Engineer: The starting design is an antibody Fv against an LLM class flavin-dependent oxidoreductase from Actinomycetes.

The target sequence is: MKDVVTVPGSAQRPRLPITVGGQSPTLVRVAAELADAWNTHGPPGASDTEVLVITAEQNERLDRLAEAAGRDPASVRRSYTVFGPWDPRTGRHTYEEIFERFLAAGVSEFVLDWPGEAHLEEFERVAREVIPPPRTG

The starting design is: VH: EVQLVESGGGLVKPGGSLRLSCAASGFTFSRNYMNWVRQAPGKGLEWVSYISISGRRIYYADTVKGRFTISRDNAKNSLYLQMNSLRAEDTAVYYCARFGVTKAVWGQGTTVTVSS VL: DIVMTQSPDSLAVSLGERATINCKSSQSLNDSDSSSALLTWFQQKPGQPPKLLIYWTSRRRSGVPDRFSGSGSGTDFTLTISSLQAEDVAVYYCQNDSYSPPTFGQGTKLEIK

The two are predicted to dock like this:
Amino acid sequence: MKDVVTVPGSAQRPRLPITVGGQSPTLVRVAAELADAWNTHGPPGASDTEVLVITAEQNERLDRLAEAAGRDPASVRRSYTVFGPWDPRTGRHTYEEIFERFLAAGVSEFVLDWPGEAHLEEFERVAREVIPPPRTG
Amino acid sequence: EVQLVESGGGLVKPGGSLRLSCAASGFTFSRNYMNWVRQAPGKGLEWVSYISISGRRIYYADTVKGRFTISRDNAKNSLYLQMNSLRAEDTAVYYCARFGVTKAVWGQGTTVTVSS
Amino acid sequence: DIVMTQSPDSLAVSLGERATINCKSSQSLNDSDSSSALLTWFQQKPGQPPKLLIYWTSRRRSGVPDRFSGSGSGTDFTLTISSLQAEDVAVYYCQNDSYSPPTFGQGTKLEIK
Repeated sequence: MKDVVTVPGSAQRPRLPITVGGQSPTLVRVAAELADAWNTHGPPGASDTEVLVITAEQNERLDRLAEAAGRDPASVRRSYTVFGPWDPRTGRHTYEEIFERFLAAGVSEFVLDWPGEAHLEEFERVAREVIPPPRTG
Repeated sequence: EVQLVESGGGLVKPGGSLRLSCAASGFTFSRNYMNWVRQAPGKGLEWVSYISISGRRIYYADTVKGRFTISRDNAKNSLYLQMNSLRAEDTAVYYCARFGVTKAVWGQGTTVTVSS
Repeated sequence: DIVMTQSPDSLAVSLGERATINCKSSQSLNDSDSSSALLTWFQQKPGQPPKLLIYWTSRRRSGVPDRFSGSGSGTDFTLTISSLQAEDVAVYYCQNDSYSPPTFGQGTKLEIK
């Protein structure tokens, strides 16, 4: 004998993982309120410095907006797609520089193209040294 | 709350050694590069040393190179500065600092006095 | 290393008046694509660690009053306090954050005239 009691749940979050990509204030707000991750590759046409600083500012804004929406800011992953002026294949920045600067800017994930033969050794060394190893078990 | 707390300062004779420590809390220490900055009495800020997230890239000001060693222990959320062959001109308040892109965090400092 | 030079070394300004502090770098702090520079301004009051005022040459840190503004590019940068308040008495430092290592100006002491 078992009665099923269904109480309307407070879990209104989507069960499907949602990643929001975009630069606008509206998109950052949507990410903070609803998304599991926010992804950026910087504003179109932005310089090296602009991409780095704007990413840091948007992560701080996202933190404040998530808190205002009653969410833990850490529940929204911060993904950076390595693109344009920060792509190490252009020769302007190393993988170590990119990871260190963007981690400090609040990024927690990186999306990047295959490094190619010329950069593979550097990428693997830096990835092992900068990114925590996956948990064993 | 983000905090950096330095310790290990004191009075030491020229040629002596001292080890400074900095305890970090309120942020993910292992994802942040770290710096030591010093300020001699009545003087400006002087960058001393930098250490990368992994501890493998390390830089020193010329004034301390060969005498000071920066290190970190990510498991203990701690930054260190081993100071050897101390000179009178090393007398200063030593700050532990995390320089972020849009924000910077400084400790309260620990005082090192090098005097005969 | 990039040498940062501030002027003047000290400055006395009447309450409510404008204070202007200059900072020069020994080489351009701009990135290669634009006139954008990672130049930082700190405020330090007696007995306290430095406090961030301005990053990215002209961006005020959250909580910094509107009377503080930064400008400049290349090798020449300026911090302006449009209407000096008593609590603004401090030493001000510029910092190069564009290129390693992150070097500082010698400081400018600001006092009430």

How does it sit on the target?

Analyst: The structures and binding outcomes here are all computed, with no experiment behind them. Numbering runs sequentially along each chain, without an antibody scheme.

The Fv covers a largely helical, acidic surface. Heavy-chain V101 in CDR-H3 rests on target L52, V53, A56 and A105, while light-chain W56 lies against target T49, E50 and V53. Light-chain R59 forms a salt bridge with target E57, and light-chain R61 and heavy-chain K103 pair with target E60. CDR-H2 reaches target E96, E100 and E129, and CDR-L1 meets target S47 to T49.

Engineer: In the first trial, is binding enhanced by light-chain W56R?

Analyst: No, predicted binding is diminished. This CDR-L2 residue keeps target V53 but leaves T49 and E50, lying against E57 and forming a salt bridge with E60. The pose shifts, and heavy-chain T102 loses its hydrogen bond to target E60. The added charge pair apparently cannot replace the broad aromatic face.

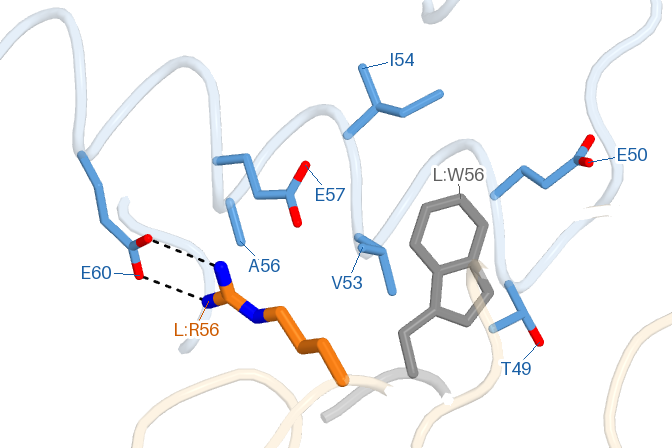
Light-chain W56R, with the old side chain gray, the new one orange, and target residues including T49, V53, E57 and E60 blue. Dashes in these pictures mark polar contacts in a single prediction; a bond that most other predictions lack is treated as absent in the text.

Engineer: What happens to affinity with heavy-chain Y33W + light-chain R59N?

Analyst: Predicted affinity falls sharply. In the parent sequence, heavy-chain Y33 in CDR-H1 rests against target E100, and light-chain R59 in CDR-L2 pairs with target E57. The variant cannot be placed reliably. Either the larger ring or the missing charge could be responsible.

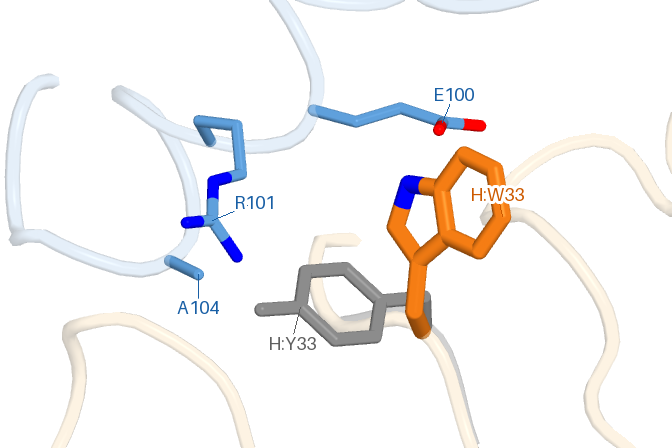
Heavy-chain Y33W laid onto the parent pose, near target E100, R101 and A104.

Engineer: Evaluate heavy-chain Y33D + light-chain D31Q.

Analyst: Computed affinity decreases. The new aspartate puts negative charge beside target E100, where the ring lay. In CDR-L1, light-chain D31 hydrogen-bonds to target S47 and T49, whereas glutamine only grazes target D48, T49 and R101. Repulsion and lost bonds may both contribute, despite new hydrogen bonds from light-chain S32 and S98.

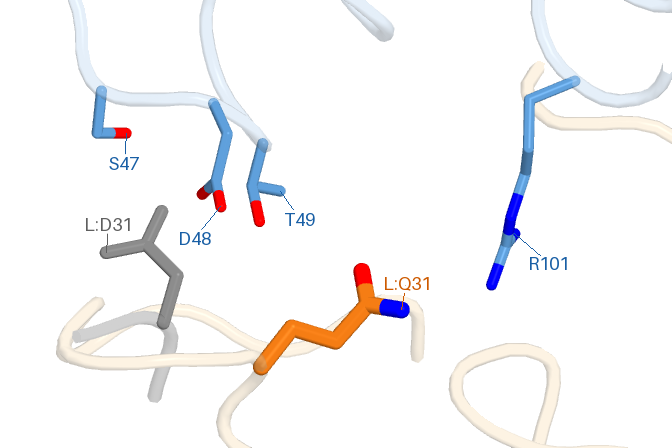
Light-chain D31Q with target S47, D48, T49 and R101.

Engineer: Does light-chain D31T + L38E enhance binding?

Analyst: No, it is predicted to be greatly diminished. Both original CDR-L1 residues touch target T49, and no dependable pose emerges for the variant. Threonine may not reproduce the aspartate's hydrogen bonds, and glutamate replaces a nonpolar contact with charge, but their effects cannot be separated.

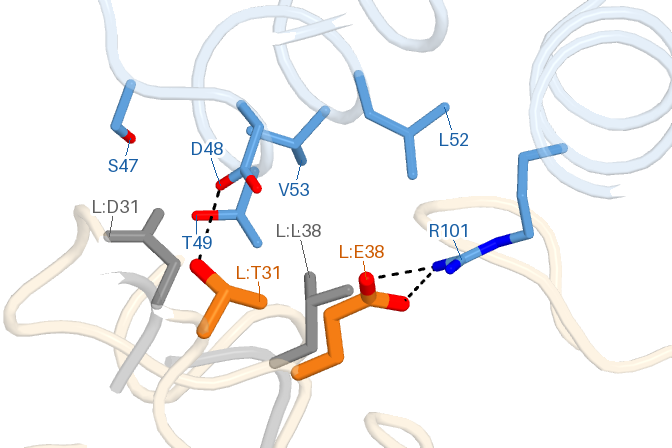
Light-chain D31T + L38E with target residues including S47, T49 and L52.

Engineer: What happens when heavy-chain I53R + R57F is introduced?

Analyst: Modelled affinity falls steeply. In the parent CDR-H2, I53 contacts target E100 through packing and a backbone hydrogen bond, and heavy-chain R57 forms a salt bridge with target E96. Phenylalanine cannot keep that bridge, and the new arginine may fit poorly, though the pose is too uncertain to tell.

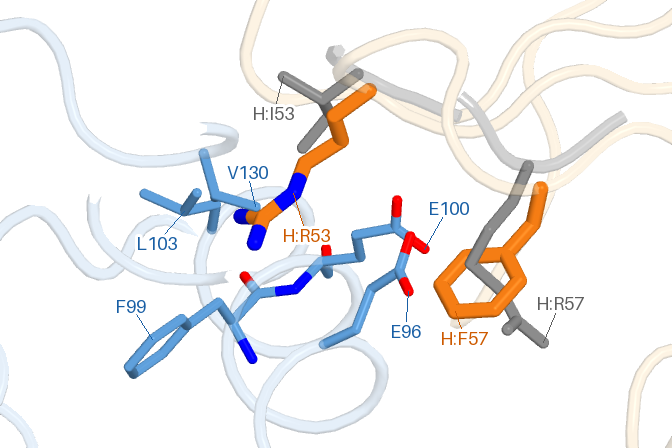
Heavy-chain I53R + R57F laid onto the parent pose, near target E96, E100 and V130.

Engineer: Evaluate the effect of heavy-chain R56H + V101T.

Analyst: Predicted affinity decreases greatly. Histidine still touches target E129 but loses the arginine's salt bridge. Threonine contacts target A104 in place of the valine's L52, V53, A56 and A105. It is about the size of valine, so its hydroxyl may be unwelcome on this nonpolar patch, but either mutation could account for the loss.

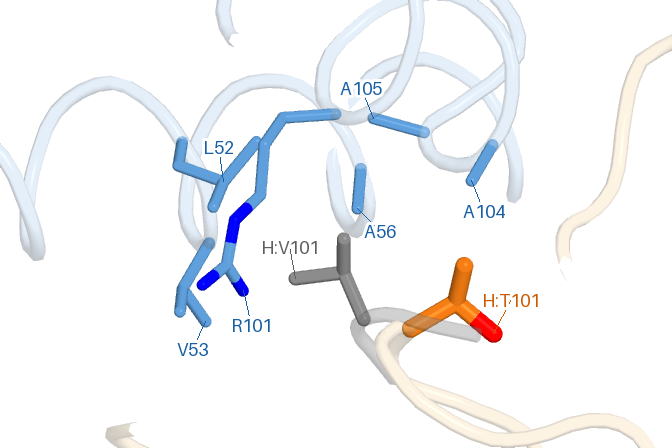
Heavy-chain V101T with target residues including L52, V53, A56, A104 and A105.

Engineer: Is binding enhanced by heavy-chain Y33D alone?

Analyst: No, computed binding is greatly diminished, and the complex has no reliable arrangement. Replacing a ring against target E100 with a like charge is probably costly in itself. The contacts do not explain why the loss is milder alongside light-chain D31Q.

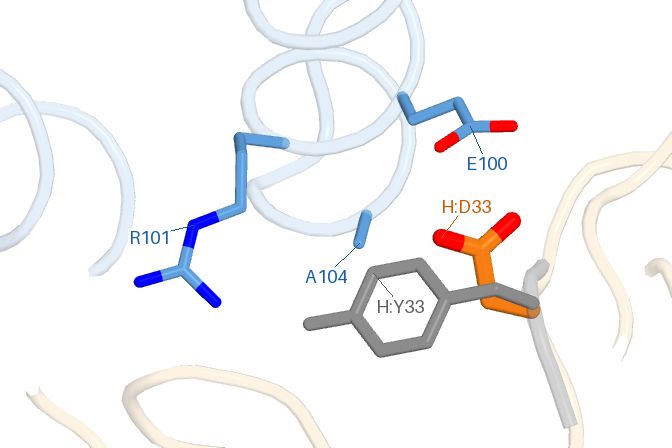
Heavy-chain Y33D laid onto the parent pose, near target E100, R101 and A104.

Engineer: What happens to affinity with heavy-chain R57Y?

Analyst: It is predicted to fall. Tyrosine still lies against target E96, but the salt bridge is gone, and neighbouring heavy-chain R56 shifts its packing from target E129 to R125. This suggests that the charge matters here beyond simply covering the surface.

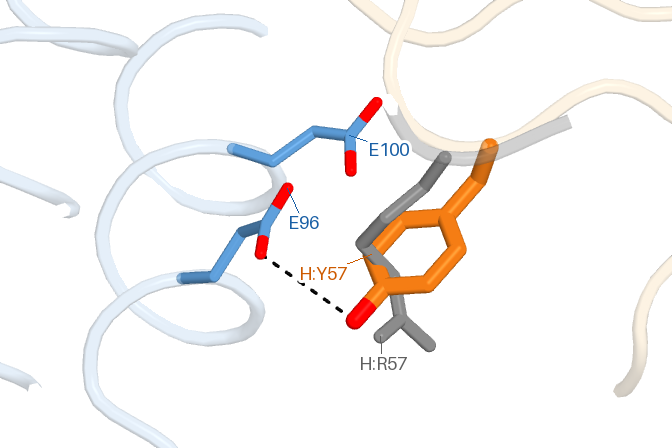
Heavy-chain R57Y with target E96 and E100.

Engineer: Evaluate heavy-chain V101Q + light-chain W56R.

Analyst: Expected affinity decreases sharply, with no trustworthy pose. Valine and tryptophan both cover target V53 and its neighbours in the parent sequence. Flexible polar replacements probably bury that patch poorly. The arginine is already unfavourable alone, and glutamine appears to add to the damage.

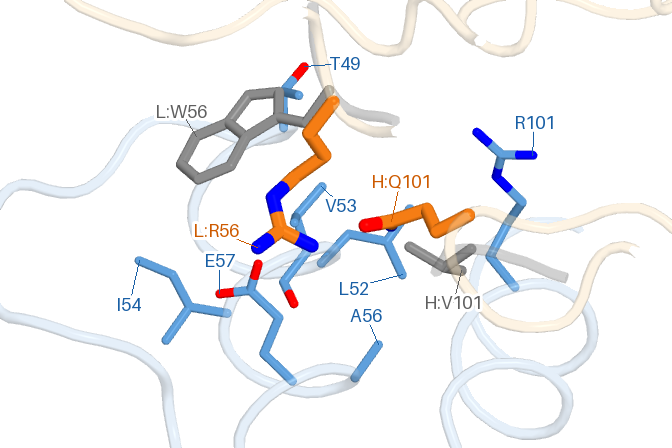
Heavy-chain V101Q + light-chain W56R laid onto the parent pose, near target T49, L52, V53 and A56.

Engineer: Is binding enhanced by light-chain S100R?

Analyst: Yes, predicted binding is greatly enhanced. This CDR-L3 serine has no steady target contact, while arginine forms salt bridges with target E96 and E100. Its length and charge seem to reach acids that serine cannot.

Elsewhere, heavy-chain Y50 gains packing against target E100, and heavy-chain S52 bonds to the backbone of target E129. Heavy-chain R56 loses its salt bridge, and light-chain D31 loses hydrogen bonds to target S47 and T49. The mutation is carried into the parent sequence.

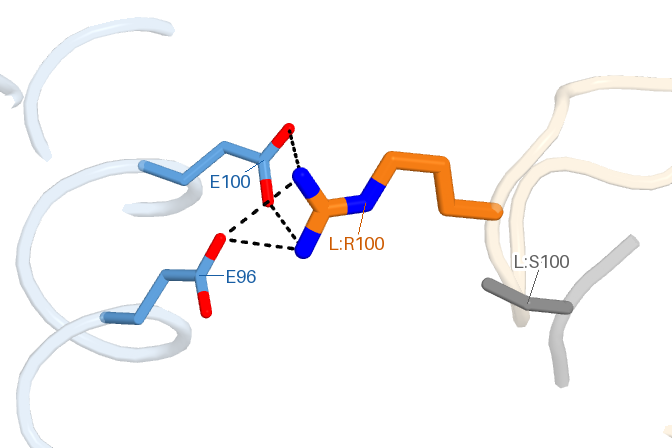
Light-chain S100R with target E96 and E100.

Engineer: What happens when heavy-chain S52N + R57H is added to that parent sequence?

Analyst: Modelled affinity holds about steady, and neither mutation is kept. Asparagine trades the serine's bond to the target E129 backbone for one to target E96. Heavy-chain R57 in this parent bridges to target E96 and E129, but also sits near the positive target R125. Histidine packs against and hydrogen-bonds to target E96. New bonds and less repulsion may offset the lost bridges.

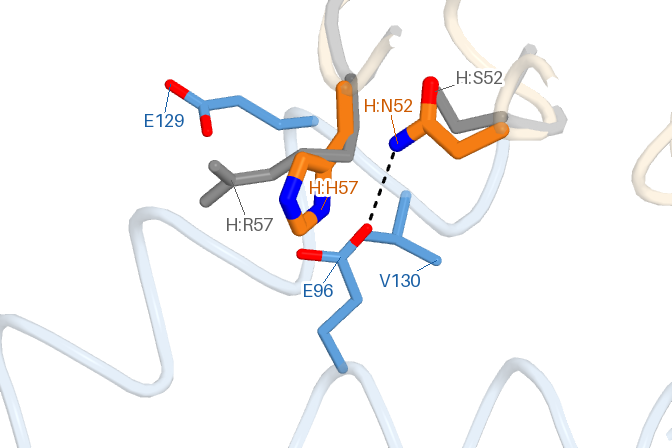
Heavy-chain S52N + R57H, with the parent binder laid onto the new pose, near target E96, E129 and V130.

Engineer: Evaluate light-chain L38M + R61E.

Analyst: Computed affinity decreases greatly. Light-chain L38 rests on target T49, and light-chain R61 in CDR-L2 pairs with target E60. The variant's placement is uncertain. Reversing a charge opposite a glutamate is a plausible cause, though methionine may also contribute.

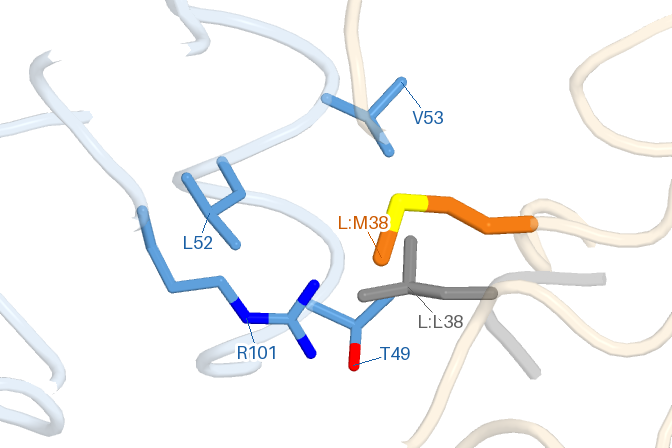
Light-chain L38M with target T49, L52, V53 and R101.

Engineer: Does light-chain R61E + R100Y enhance binding?

Analyst: No, it is predicted to be much diminished, and no convincing pose remains. The parent arginines supply salt bridges to target E60, E96 and E100. Glutamate would repel those acids and tyrosine is neutral, so separate parts of the interface probably weaken together.

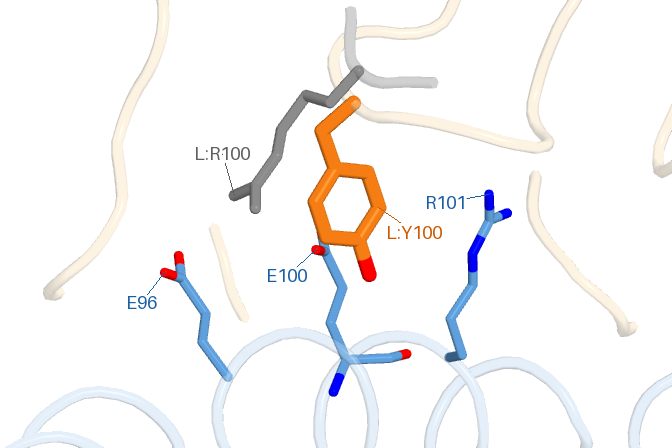
Light-chain R100Y laid onto the parent pose, near target E96, E100 and R101.

Engineer: What happens with heavy-chain Y33K + T102A?

Analyst: Predicted affinity falls sharply. The tyrosine lies against target E100 and A104, while the CDR-H3 threonine touches target A56 and E57 and hydrogen-bonds to E60. The new contacts cannot be read reliably, but alanine lacks the hydroxyl and lysine lacks the ring. Extra positive charge does not appear to make up for these changes.

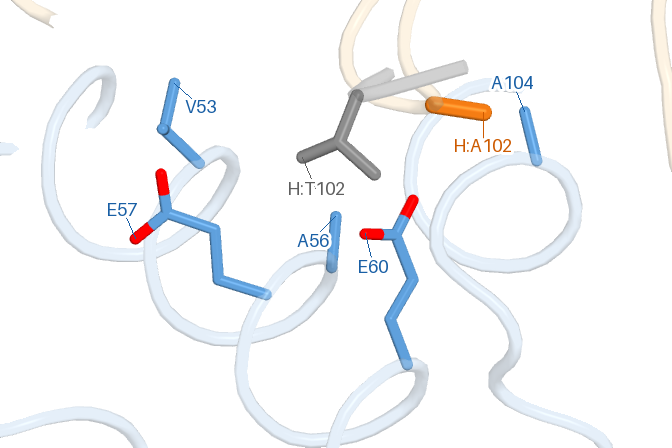
Heavy-chain T102A with target residues including A56, E57 and E60.

Engineer: Evaluate light-chain S34T + S36K.

Analyst: Modelled affinity increases. In the parent CDR-L1, S34 has no steady contact and S36 only brushes target T49. The threonine now makes a backbone hydrogen bond to target S47, and the lysine makes one to target T49. Light-chain S35 and W56 gain hydrogen bonds to target D48 and T49 respectively, while some CDR-H2 contacts rearrange.

Lysine forms no salt bridge, so better seating of the loop may be the reason. Neither mutation is isolated, and both enter the parent sequence.

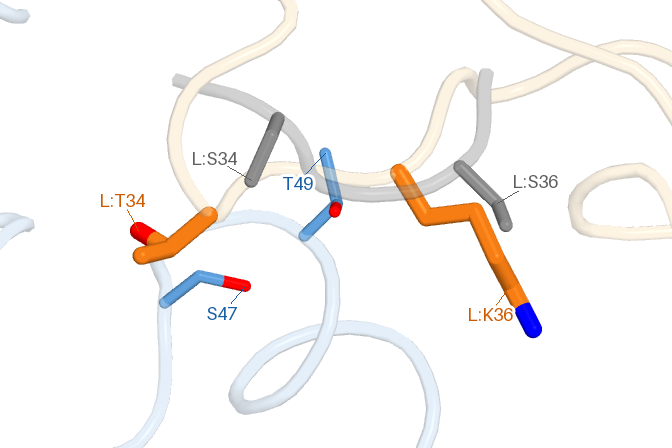
Light-chain S34T + S36K with target S47 and T49.

Engineer: Is binding enhanced by light-chain Y99H?

Analyst: No, predicted binding is essentially unaltered. Either ring at this CDR-L3 position only skims target R101, so there is probably little to gain or lose. The parent sequence keeps tyrosine.

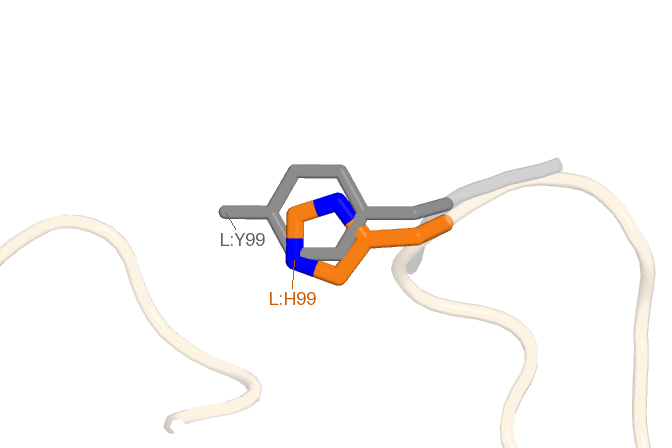
Light-chain Y99H, with no target residue close enough to be drawn.

Engineer: Which design is best overall?

Analyst: The one carrying light-chain S34T + S36K + S100R, with the heavy chain unchanged. Its interface is confidently modelled, and its predicted binding is far better than the starting design's.

Its sequence is: VH: EVQLVESGGGLVKPGGSLRLSCAASGFTFSRNYMNWVRQAPGKGLEWVSYISISGRRIYYADTVKGRFTISRDNAKNSLYLQMNSLRAEDTAVYYCARFGVTKAVWGQGTTVTVSS VL: DIVMTQSPDSLAVSLGERATINCKSSQSLNDSDTSKALLTWFQQKPGQPPKLLIYWTSRRRSGVPDRFSGSGSGTDFTLTISSLQAEDVAVYYCQNDSYRPPTFGQGTKLEIK

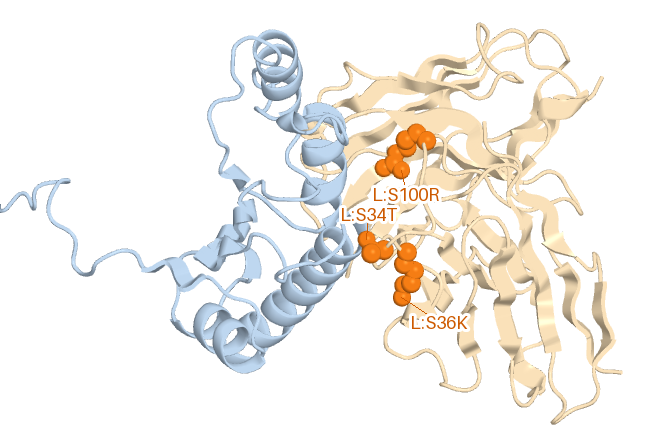
The whole final complex, with the target pale blue, the binder pale orange, and side chains that differ from the start as orange spheres.

Engineer: What does this target want from a binder?

Analyst: The predictions favour a nonpolar core with well-placed positive charges around it. Heavy-chain V101 supplies a compact hydrophobic side chain, and light-chain L38, Y55 and W56 add aliphatic and aromatic cover along target T49 to E57.

Basic side chains are favoured at light-chain R59 for target E57, light-chain R61 and heavy-chain K103 for target E60, and light-chain R100 for target E100, the bridge it retains in the final design. Target E96 suits heavy-chain R57, although histidine is tolerated there together with heavy-chain S52N once light-chain R100 is present. The predictions also favour keeping heavy-chain Y33 against target E100, heavy-chain T102 bonded to target E60, and CDR-L1 hydrogen-bonded along target S47 to T49.

They disfavour acids facing the target's glutamates, polar replacements in the core, and trading aromatic packing for positive charge. Single mutations support the choices at heavy-chain Y33 and R57 and light-chain W56 and R100. The other preferences are less certain, resting on paired mutations or modelled contacts alone.